# Design review: a helical minibinder against an ArsR family regulator

The target is an ArsR family transcriptional regulator from Oceanospirillales, possibly one domain of a longer protein. ArsR family proteins are typically DNA-binding repressors, many of which respond to metal ions.

Target sequence: MTPVELMKLLADETRLTSVIAMKSGPRCVCDLMEILQLSQPKVSRHLAILREAGLVETERRGQWVYYSLVPQLPAWVDQTINALAPVVIESVMESTPGITITPGESSACC

Starting binder sequence: MIEEFLESIKEFLSDDDDDSEKGKKIRDKLIKVAREEIKELSGKKRKEAEKELDEVEEIIEENPSANLKAAVALALFIPFLPLLNQ

A model of the two together, with the target as the first chain:
Amino acid sequence: MTPVELMKLLADETRLTSVIAMKSGPRCVCDLMEILQLSQPKVSRHLAILREAGLVETERRGQWVYYSLVPQLPAWVDQTINALAPVVIESVMESTPGITITPGESSACC
Amino acid sequence: MIEEFLESIKEFLSDDDDDSEKGKKIRDKLIKVAREEIKELSGKKRKEAEKELDEVEEIIEENPSANLKAAVALALFIPFLPLLNQ
Repeated sequence: MTPVELMKLLADETRLTSVIAMKSGPRCVCDLMEILQLSQPKVSRHLAILREAGLVETERRGQWVYYSLVPQLPAWVDQTINALAPVVIESVMESTPGITITPGESSACC
Repeated sequence: MIEEFLESIKEFLSDDDDDSEKGKKIRDKLIKVAREEIKELSGKKRKEAEKELDEVEEIIEENPSANLKAAVALALFIPFLPLLNQ
């Protein structure tokens, strides 16, 4: 993965927020739909882009599919995400009152 | 290495218009973060990093409608600061 490839992936509000939301742990599509305020098809489309790029992976946990950041990402990739995380979280909370990016996973996921 | 990064940013910001209001806020906050990180450097390294950030900001100003792209480019620039110490 090159710096330009990462920049193109993250320079989308939906994908950027998804990545930051997964920084605290795995997310199912329903969690991301709530955080992003988008329909399942739109969220799933962006998650597929992130997965195909090698930034995100899936894991089946019982009847649910969880999305998480690929483990052991290159340090510069991880550091870039870490620099963005607090600023993106603040921006999401300002623009969408009542929505928070909470640690952990939802028990009522799709 | 830094020259190639600056050229990548220039090409990236000139590609498309994203004019994001959230991107603008994120960009402005990341400029402040980068300035604070640069203050932790000393001597010649600090002066070099300040010049490089000024060049990044000039590229951003030349592409005022690429707000979210600028924010992401700044986020990549910040991890480069420790590499300047190597």

The structures here are models, and every verdict on binding is likewise computed from them, not measured at the bench. Whether any of these designs binds is unknown.

The site is mostly helical. One part is the target's N-terminal region, from Pro3 through Met7 and Leu10 to Glu13, with Ala11 and Asp12 in a loop. A second is the helical stretch from Ala75 to Leu84, which includes Trp76 and Gln79. The third runs from Val87 to Ser95 and carries two acidic residues, Glu90 and Glu94.

The 86-residue binder meets this surface with three of its helices. In helix 1, Phe12 packs against target Met7, Lys8 and Ala11. In helix 2, Ile26 lies on target Val87 and Ser91, while Lys29 pairs with target Glu90 and Glu94. Helix 4 brings Leu68, Val72, Ala75, Leu76 and Pro79. Each candidate below is compared with the parent sequence, meaning the best design so far.

1. The first candidate puts glutamate in place of Ser8 and leucine in place of Phe12, both in binder helix 1. It scores below the parent sequence, which stays. Glu8 gains packing on target Val4, where Ser8 makes only slight contact. Leu12 still reaches target Met7 and Lys8 but loses Ala11, and binder Leu76 lets go of target Pro3. A plausible reason is that leucine fills less space than phenylalanine's ring, though the two substitutions are not separated.

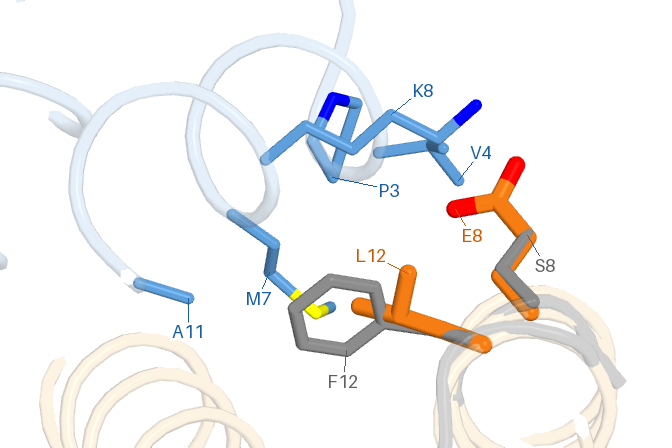
Leucine in place of binder Phe12 and glutamate in place of Ser8, near target Pro3, Val4, Met7, Lys8 and Ala11; the old side chains are gray, the new ones orange and the target residues blue. Here and below, any dashes link polar atoms that lie close in one sampled model; a bond that most other predictions lack is treated as absent in the text.

2. Arginine in place of Lys69, in binder helix 4, is predicted to be harmless, with no real change in computed binding. The parent sequence is kept. Lysine and arginine both make only a light contact with target Ala11. The positive charge is also preserved, so little at the interface should be expected to shift.

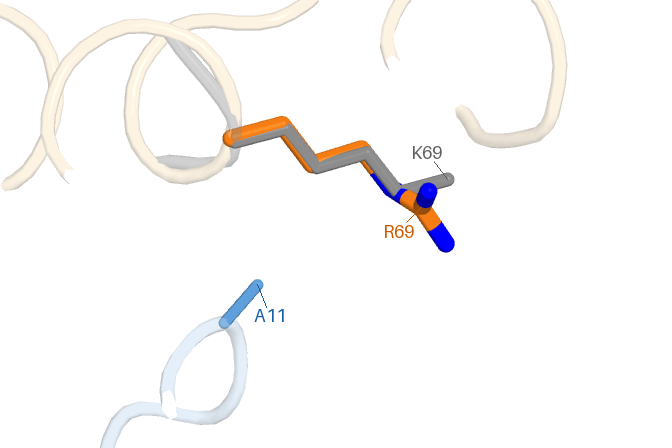
Arginine in place of binder Lys69, beside target Ala11.

3. Tryptophan in place of Phe12 is combined with histidine in place of Leu68, and computed binding goes down sharply. The parent sequence remains. Phe12 normally packs on target Met7, Lys8 and Ala11, and Leu68 on target Ala11, Asp12 and Glu13. In this candidate the model cannot place either new side chain with confidence, so no new contacts can be read. Tryptophan may be too large for its spot and histidine too polar for the other, but the pair cannot be untangled.

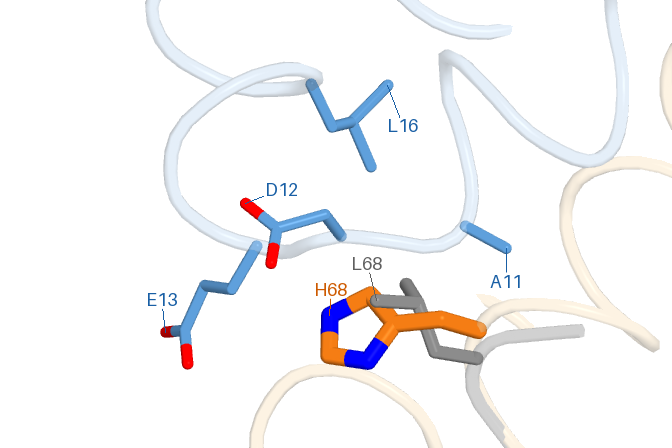
Histidine in place of binder Leu68, near target Ala11, Asp12, Glu13 and Leu16.

4. Glycine in place of Pro79, near the end of binder helix 4, is predicted to be helpful, and this candidate becomes the new parent sequence. Pro79 packs on target Gln79; Gly79, having no side chain, only brushes target Trp76, Gln79 and Thr80. Nearby, binder Ile78 gains packing on target Ala83. Proline restricts the backbone, so its removal may let this segment settle better against the target.

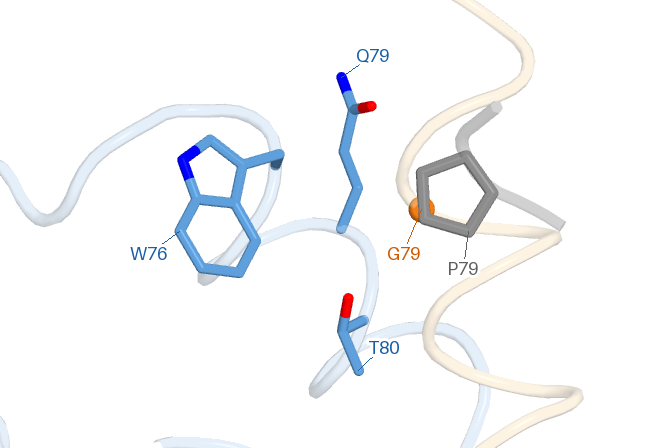
Glycine in place of binder Pro79, near target Trp76, Gln79 and Thr80.

5. Serine in place of Ala73, in binder helix 4, leaves computed binding about where it was, and the parent sequence carries on. Both residues touch target Met7 only lightly. The added hydroxyl is small and finds no new partner, which fits the flat result.

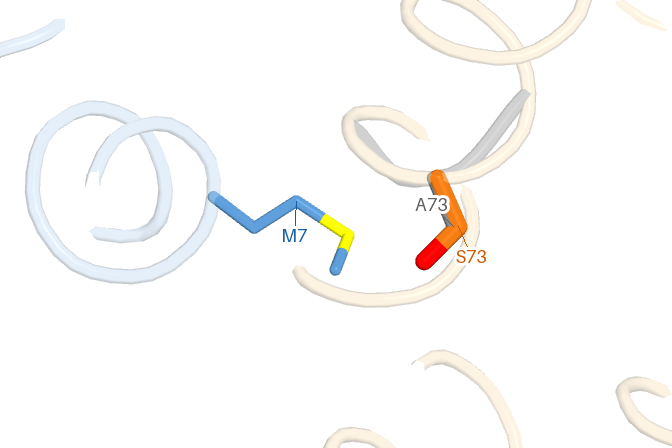
Serine in place of binder Ala73, beside target Met7.

6. Histidine replaces Lys29 in binder helix 2, and alanine replaces Gly79 in helix 4. Together they score level with the parent sequence, which is retained. His29 keeps the packing on target Val87 but loses lysine's salt bridge with target Glu90. Ala79 packs on target Gln79 and Thr80, where glycine makes only light contact. A loss at one position may be offset by a gain at the other, but this candidate cannot show it.

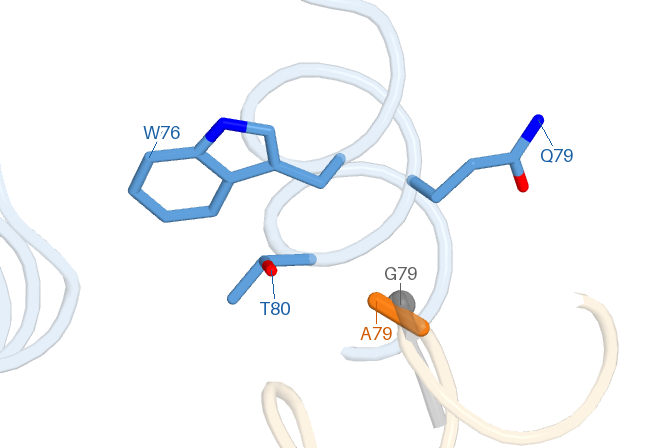
Alanine in place of binder Gly79, near target Trp76, Gln79 and Thr80.

7. This candidate carries leucine in place of Lys22, in binder helix 2, and valine in place of Leu76, in helix 4. Computed binding goes up, and both substitutions pass into the new parent sequence. Lys22 packs on target Glu13 and hydrogen-bonds to target Ser95; Leu22 gives up that bond but packs on Glu13, Ser91 and Val92. Val76 keeps only target Trp76, having lost Pro3, Met7 and Thr80. Meanwhile binder Phe5 gains target Pro3, Ile26 gains Val88, and Lys29 packs on Glu90. The smaller valine may leave room for Phe5, but credit belongs to the pair.

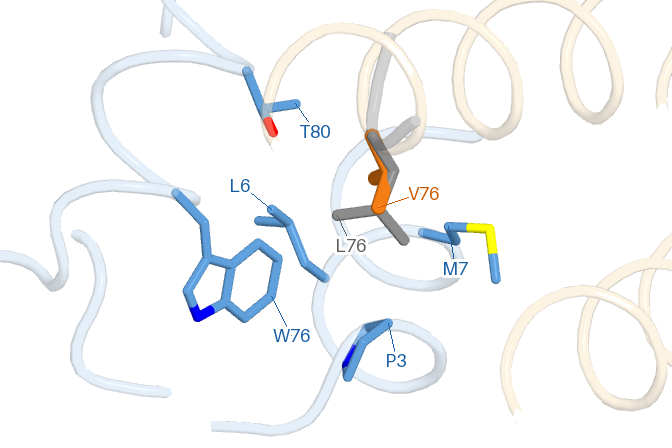
Valine in place of binder Leu76, near target Pro3, Leu6, Met7, Trp76 and Thr80.

8. Asparagine in place of Lys25, in binder helix 2, is expected neither to enhance nor to reduce affinity, so the parent sequence stands. Lys25 hydrogen-bonds to target Ser95. Asn25 instead packs on target Ser91 and hydrogen-bonds to Glu94. One polar contact is exchanged for another, which may be why the result is level.

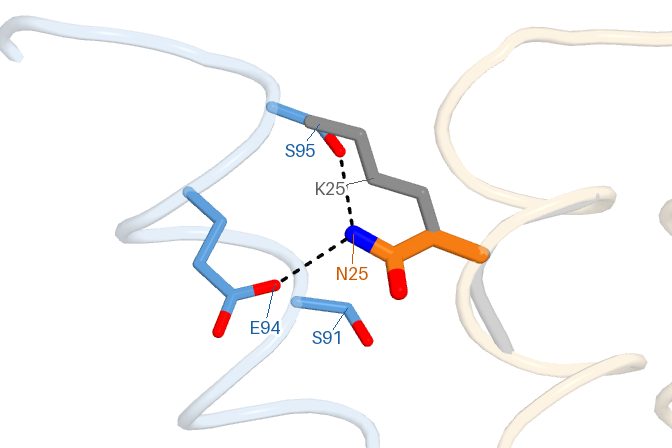
Asparagine in place of binder Lys25, near target Ser91, Glu94 and Ser95.

9. Glycine in place of Ala71, in binder helix 4, makes no clear difference to computed binding, and the parent sequence is unchanged. Ala71 has no steady contact with the target, and Gly71 only grazes target Leu84. Contacts in helix 2 do rearrange: Leu22 trades target Ser91 and Val92 for Val88, and Ile26 trades Val88 for Leu84. These losses and gains may roughly cancel.

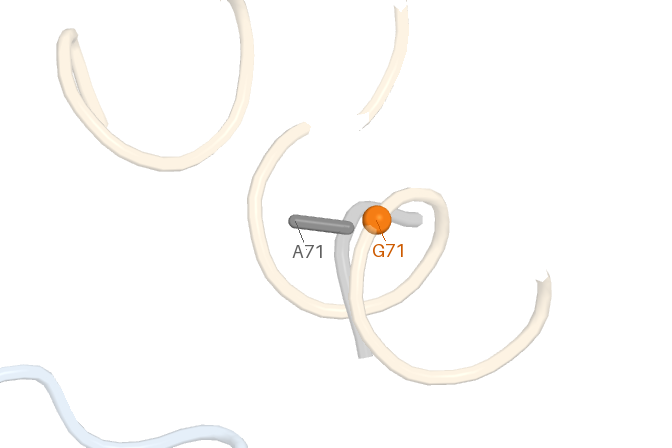
Glycine in place of binder Ala71, with no target residue close enough to be drawn.

10. Arginine in place of Lys25 scores neither above nor below the parent sequence, which is kept. Like lysine, Arg25 hydrogen-bonds to target Ser95, and it adds packing and a salt bridge with target Glu94. The charge match is sensible, yet the contacts do not explain why the extra pairing brings no predicted gain.

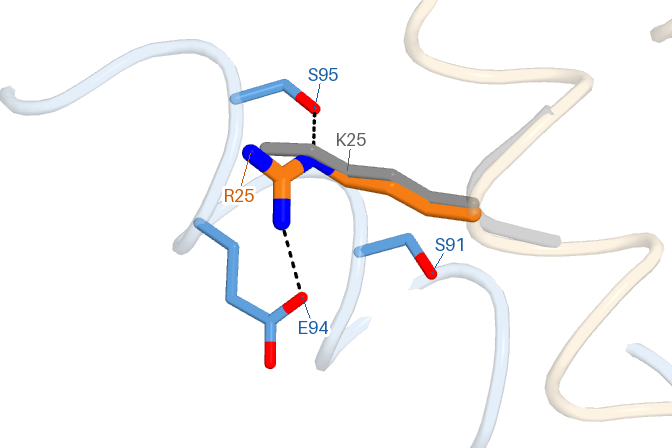
Arginine in place of binder Lys25, near target Ser91, Glu94 and Ser95.

11. With asparagine in place of Leu68 and serine in place of Phe80, both in binder helix 4, computed binding falls a long way. The parent sequence holds. Leu68 packs on target Ala11, Asp12 and Glu13, while Asn68 has no steady contact. Phe80 packs on target Pro3 and Trp76, while Ser80 barely reaches Trp76, and binder Val76 loses Trp76 as well. Replacing two greasy side chains with polar, smaller ones probably strips packing from both places; their separate shares are unknown.

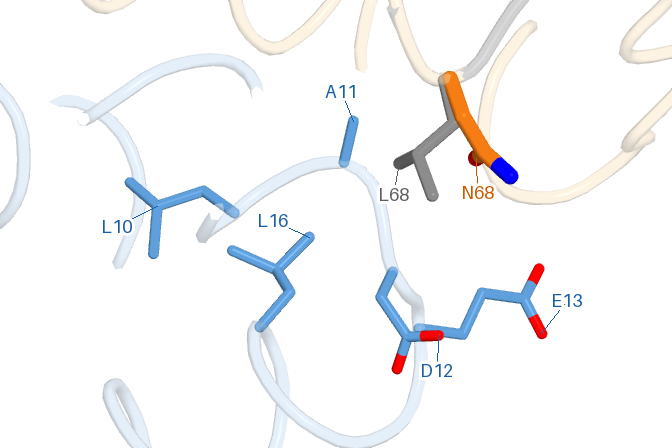
Asparagine in place of binder Leu68, near target Leu10, Ala11, Asp12, Glu13 and Leu16.

12. Histidine in place of Ser8 and isoleucine in place of Leu30 are together predicted to be harmless, with no improvement to carry forward. His8 packs on target Val4, which Ser8 only grazes. Ile30 moves its packing from target Val87 to Ala83. Leucine and isoleucine are equally greasy and similar in size, so an even exchange there is plausible.

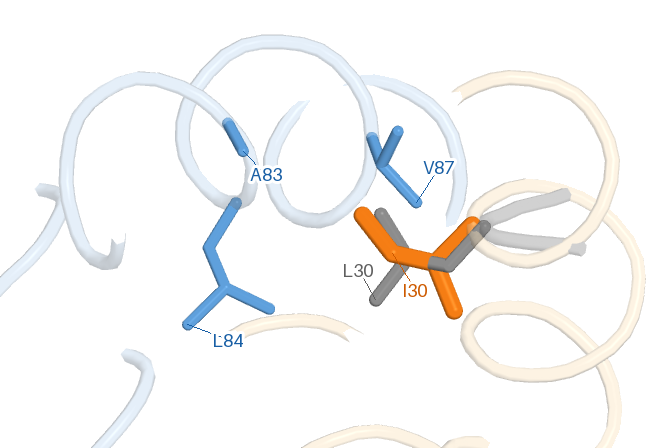
Isoleucine in place of binder Leu30, near target Ala83, Leu84 and Val87.

13. Arginine in place of Lys25 returns, now with alanine in place of Gly79. Computed binding again stays about level, and the parent sequence remains. Arg25 forms a salt bridge with target Glu94 and keeps the hydrogen bond to Ser95; Ala79 packs on target Gln79 and Thr80. Against that, binder Phe5 loses target Pro3 and Pro82 loses Gln79. The new contacts may be paid for by those lost nearby.

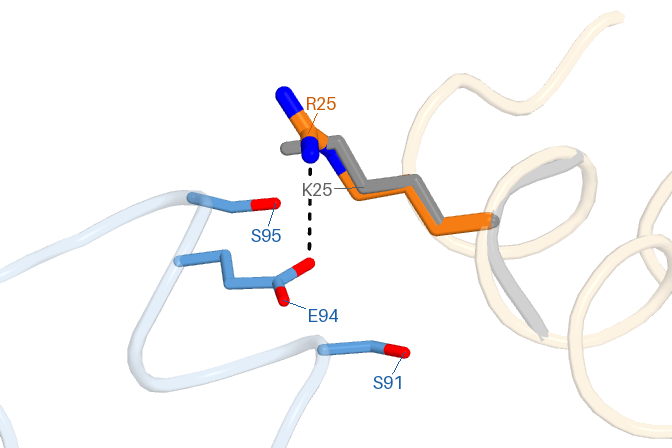
Arginine in place of binder Lys25, near target Ser91, Glu94 and Ser95.

14. Tryptophan in place of Val76, in binder helix 4, is predicted to be harmful, so valine stays in the parent sequence. Trp76 of the binder packs on target Pro3 and Met7 but gives up target Trp76. Binder Phe5 loses Pro3, and binder Phe80 loses both Pro3 and target Trp76. The likely cause is bulk: the large side chain appears to take space that its neighbours were using.

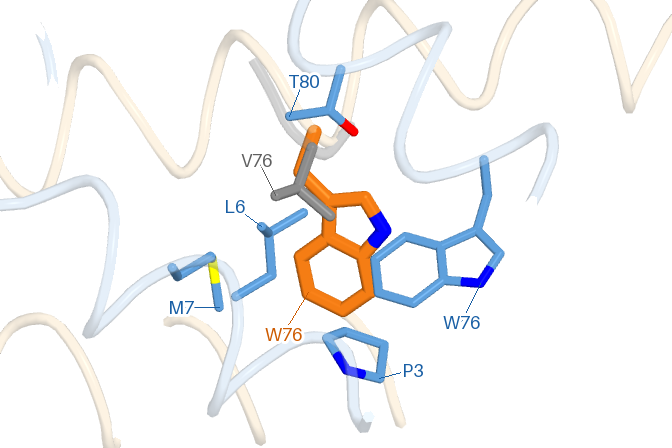
Tryptophan in place of binder Val76, near target Pro3, Leu6, Met7, Trp76 and Thr80.

15. Phenylalanine in place of Ile26 and tryptophan in place of Val72 are expected to reduce affinity greatly, and the parent sequence is retained. Ile26 packs on target Val87 and Val88, and Val72 on target Met7, Leu10 and Ala11. Neither aromatic replacement is placed confidently by the model. Both are much larger than what they replace, so crowding is a reasonable suspicion, though neither is tested alone.

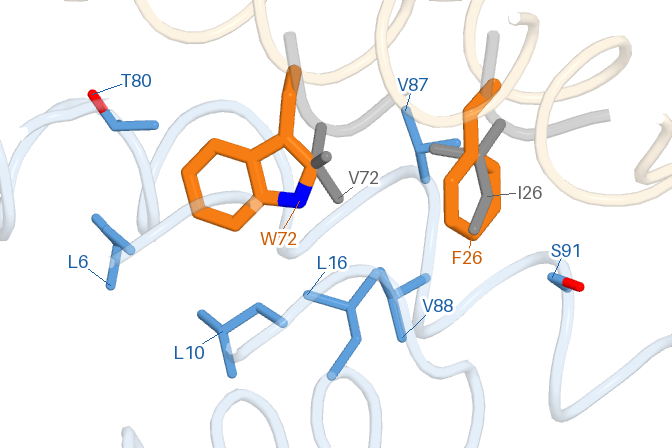
Tryptophan in place of binder Val72 and phenylalanine in place of Ile26, near target Leu6, Leu10, Leu16, Thr80, Val87, Val88 and Ser91.

16. Aspartate in place of Leu22 and phenylalanine in place of Val72 put this candidate far below the parent sequence, which continues. Asp22 hydrogen-bonds to target Ser95 but sits close to target Glu13, loses leucine's packing, and likely suffers from like charges. Phe72 keeps valine's contacts and adds target Leu16 and Leu84. Elsewhere, binder Ser20 loses its hydrogen bond to Glu13, Ile26 loses Val88 and Lys29 loses its packing on Glu90. The blame cannot be divided.

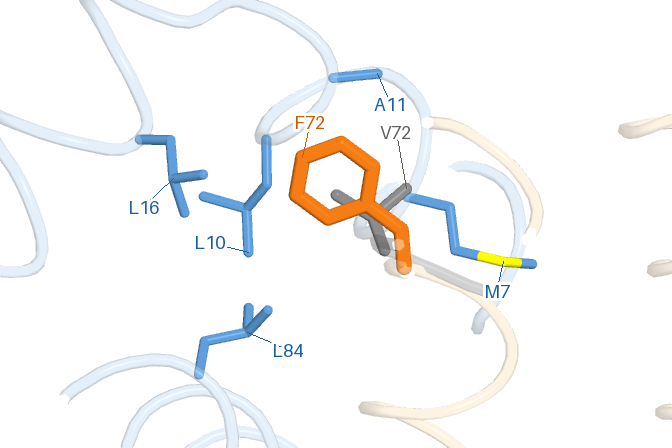
Phenylalanine in place of binder Val72, near target Met7, Leu10, Ala11, Leu16 and Leu84.

17. Valine in place of Ile26 comes with alanine in place of Leu68, and computed binding goes down. The parent sequence stays. Val26 keeps the packing on target Val87 and Val88. Ala68 merely touches target Ala11, losing Asp12 and Glu13. The contacts therefore point to the shortened side chain at 68 as the likelier problem, without proving it.

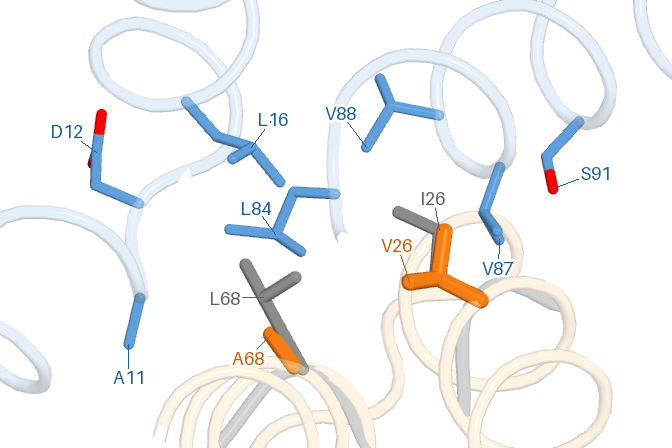
Valine in place of binder Ile26 and alanine in place of Leu68, near target Ala11, Asp12, Leu16, Leu84, Val87, Val88 and Ser91.

18. Arginine in place of Lys25 is joined by lysine in place of Pro82, near the binder's C-terminus. This candidate scores above its parent and becomes the new parent sequence. Arg25 again pairs with target Glu94 and hydrogen-bonds to Ser95. Lys82 packs on target Gln79 and Ala83, where Pro82 reaches only Gln79, and binder Leu83 gains target Ala75 and Gln79. Since arginine alone made no difference, the gain seems to need Lys82, whose longer side chain may reach further; whether it needs Arg25 too is untested.

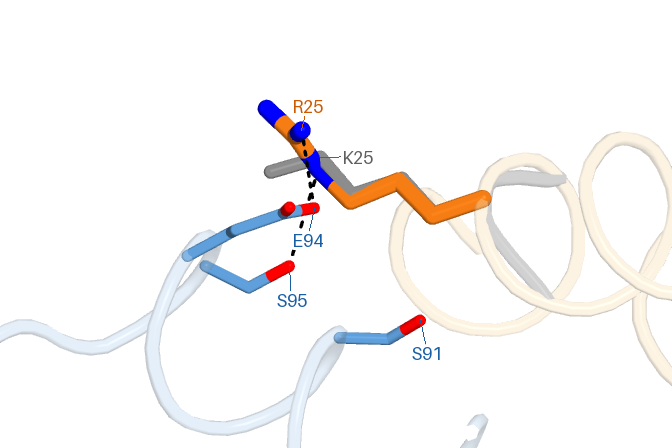
Arginine in place of binder Lys25, near target Ser91, Glu94 and Ser95.

19. Serine in place of Ala66, in a binder loop, is predicted to be neutral, and the parent sequence is not replaced. Neither residue has steady contact with the target. A small change away from the interface would be expected to matter little.

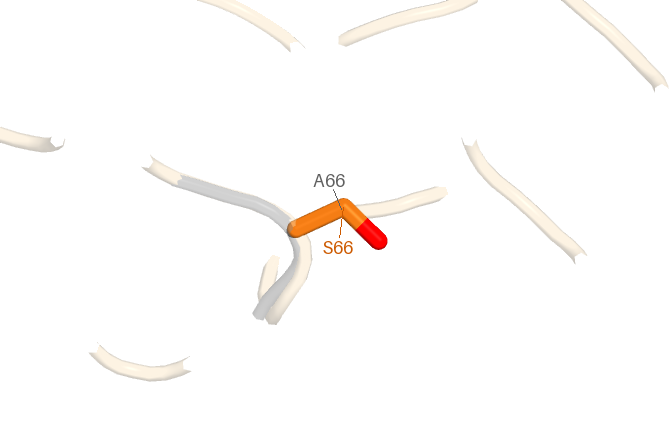
Serine in place of binder Ala66, with no target residue close enough to be drawn.

The overall best is therefore the design from candidate 18, which carries Leu22, Arg25, Val76, Gly79 and Lys82. It is predicted to bind far better than the starting design, and its modelled interface is confident.

Final binder sequence: MIEEFLESIKEFLSDDDDDSELGKRIRDKLIKVAREEIKELSGKKRKEAEKELDEVEEIIEENPSANLKAAVALAVFIGFLKLLNQ

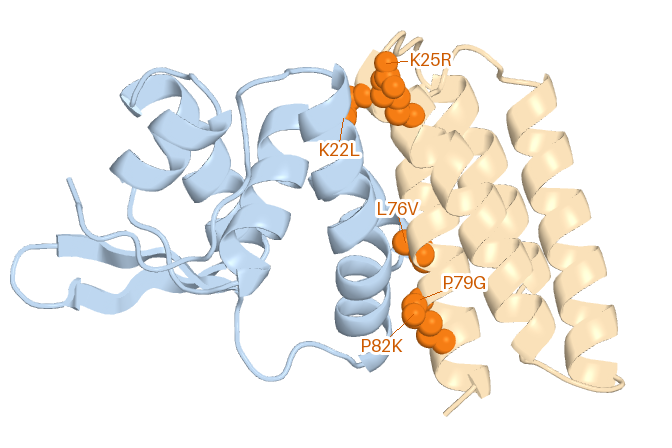
The whole final complex, with the target in pale blue, the binder in pale orange and the side chains that differ from the start as orange spheres.

What this target wants from a binder, as far as the predictions go, is a well-fitted greasy core with suitable charge at its edge. Binder Leu68, against target Ala11, Asp12 and Glu13, looks important: histidine, asparagine and alanine there all accompany losses, though always with a second substitution. The predictions favor keeping Val72, since tryptophan and phenylalanine each appear in heavily losing pairs. Phe12 also looks best kept, with the same caution about paired changes.

Around target Pro3 and Trp76, the predictions favor a modest side chain at binder position 76, with Phe5 and Phe80 packing beside it. Tryptophan at 76, tested alone, is too much. Near target Gln79, they favor glycine over proline at binder position 79, with alanine apparently tolerated, and lysine at 82 in the company of Arg25.

Along target Val87 to Ser95, a branched greasy residue at binder position 26 suits the valines, and leucine at 22 belongs to a winning pair. Aspartate at 22, close to target Glu13, is best avoided. Positive charge at 25 and 29 matches target Glu90 and Glu94, but neither charge looks essential: asparagine at 25 scores level, as does histidine at 29 alongside alanine at 79. For the next design, the predictions favor protecting the packed core first, and adding bulk or acidic groups there only with great care.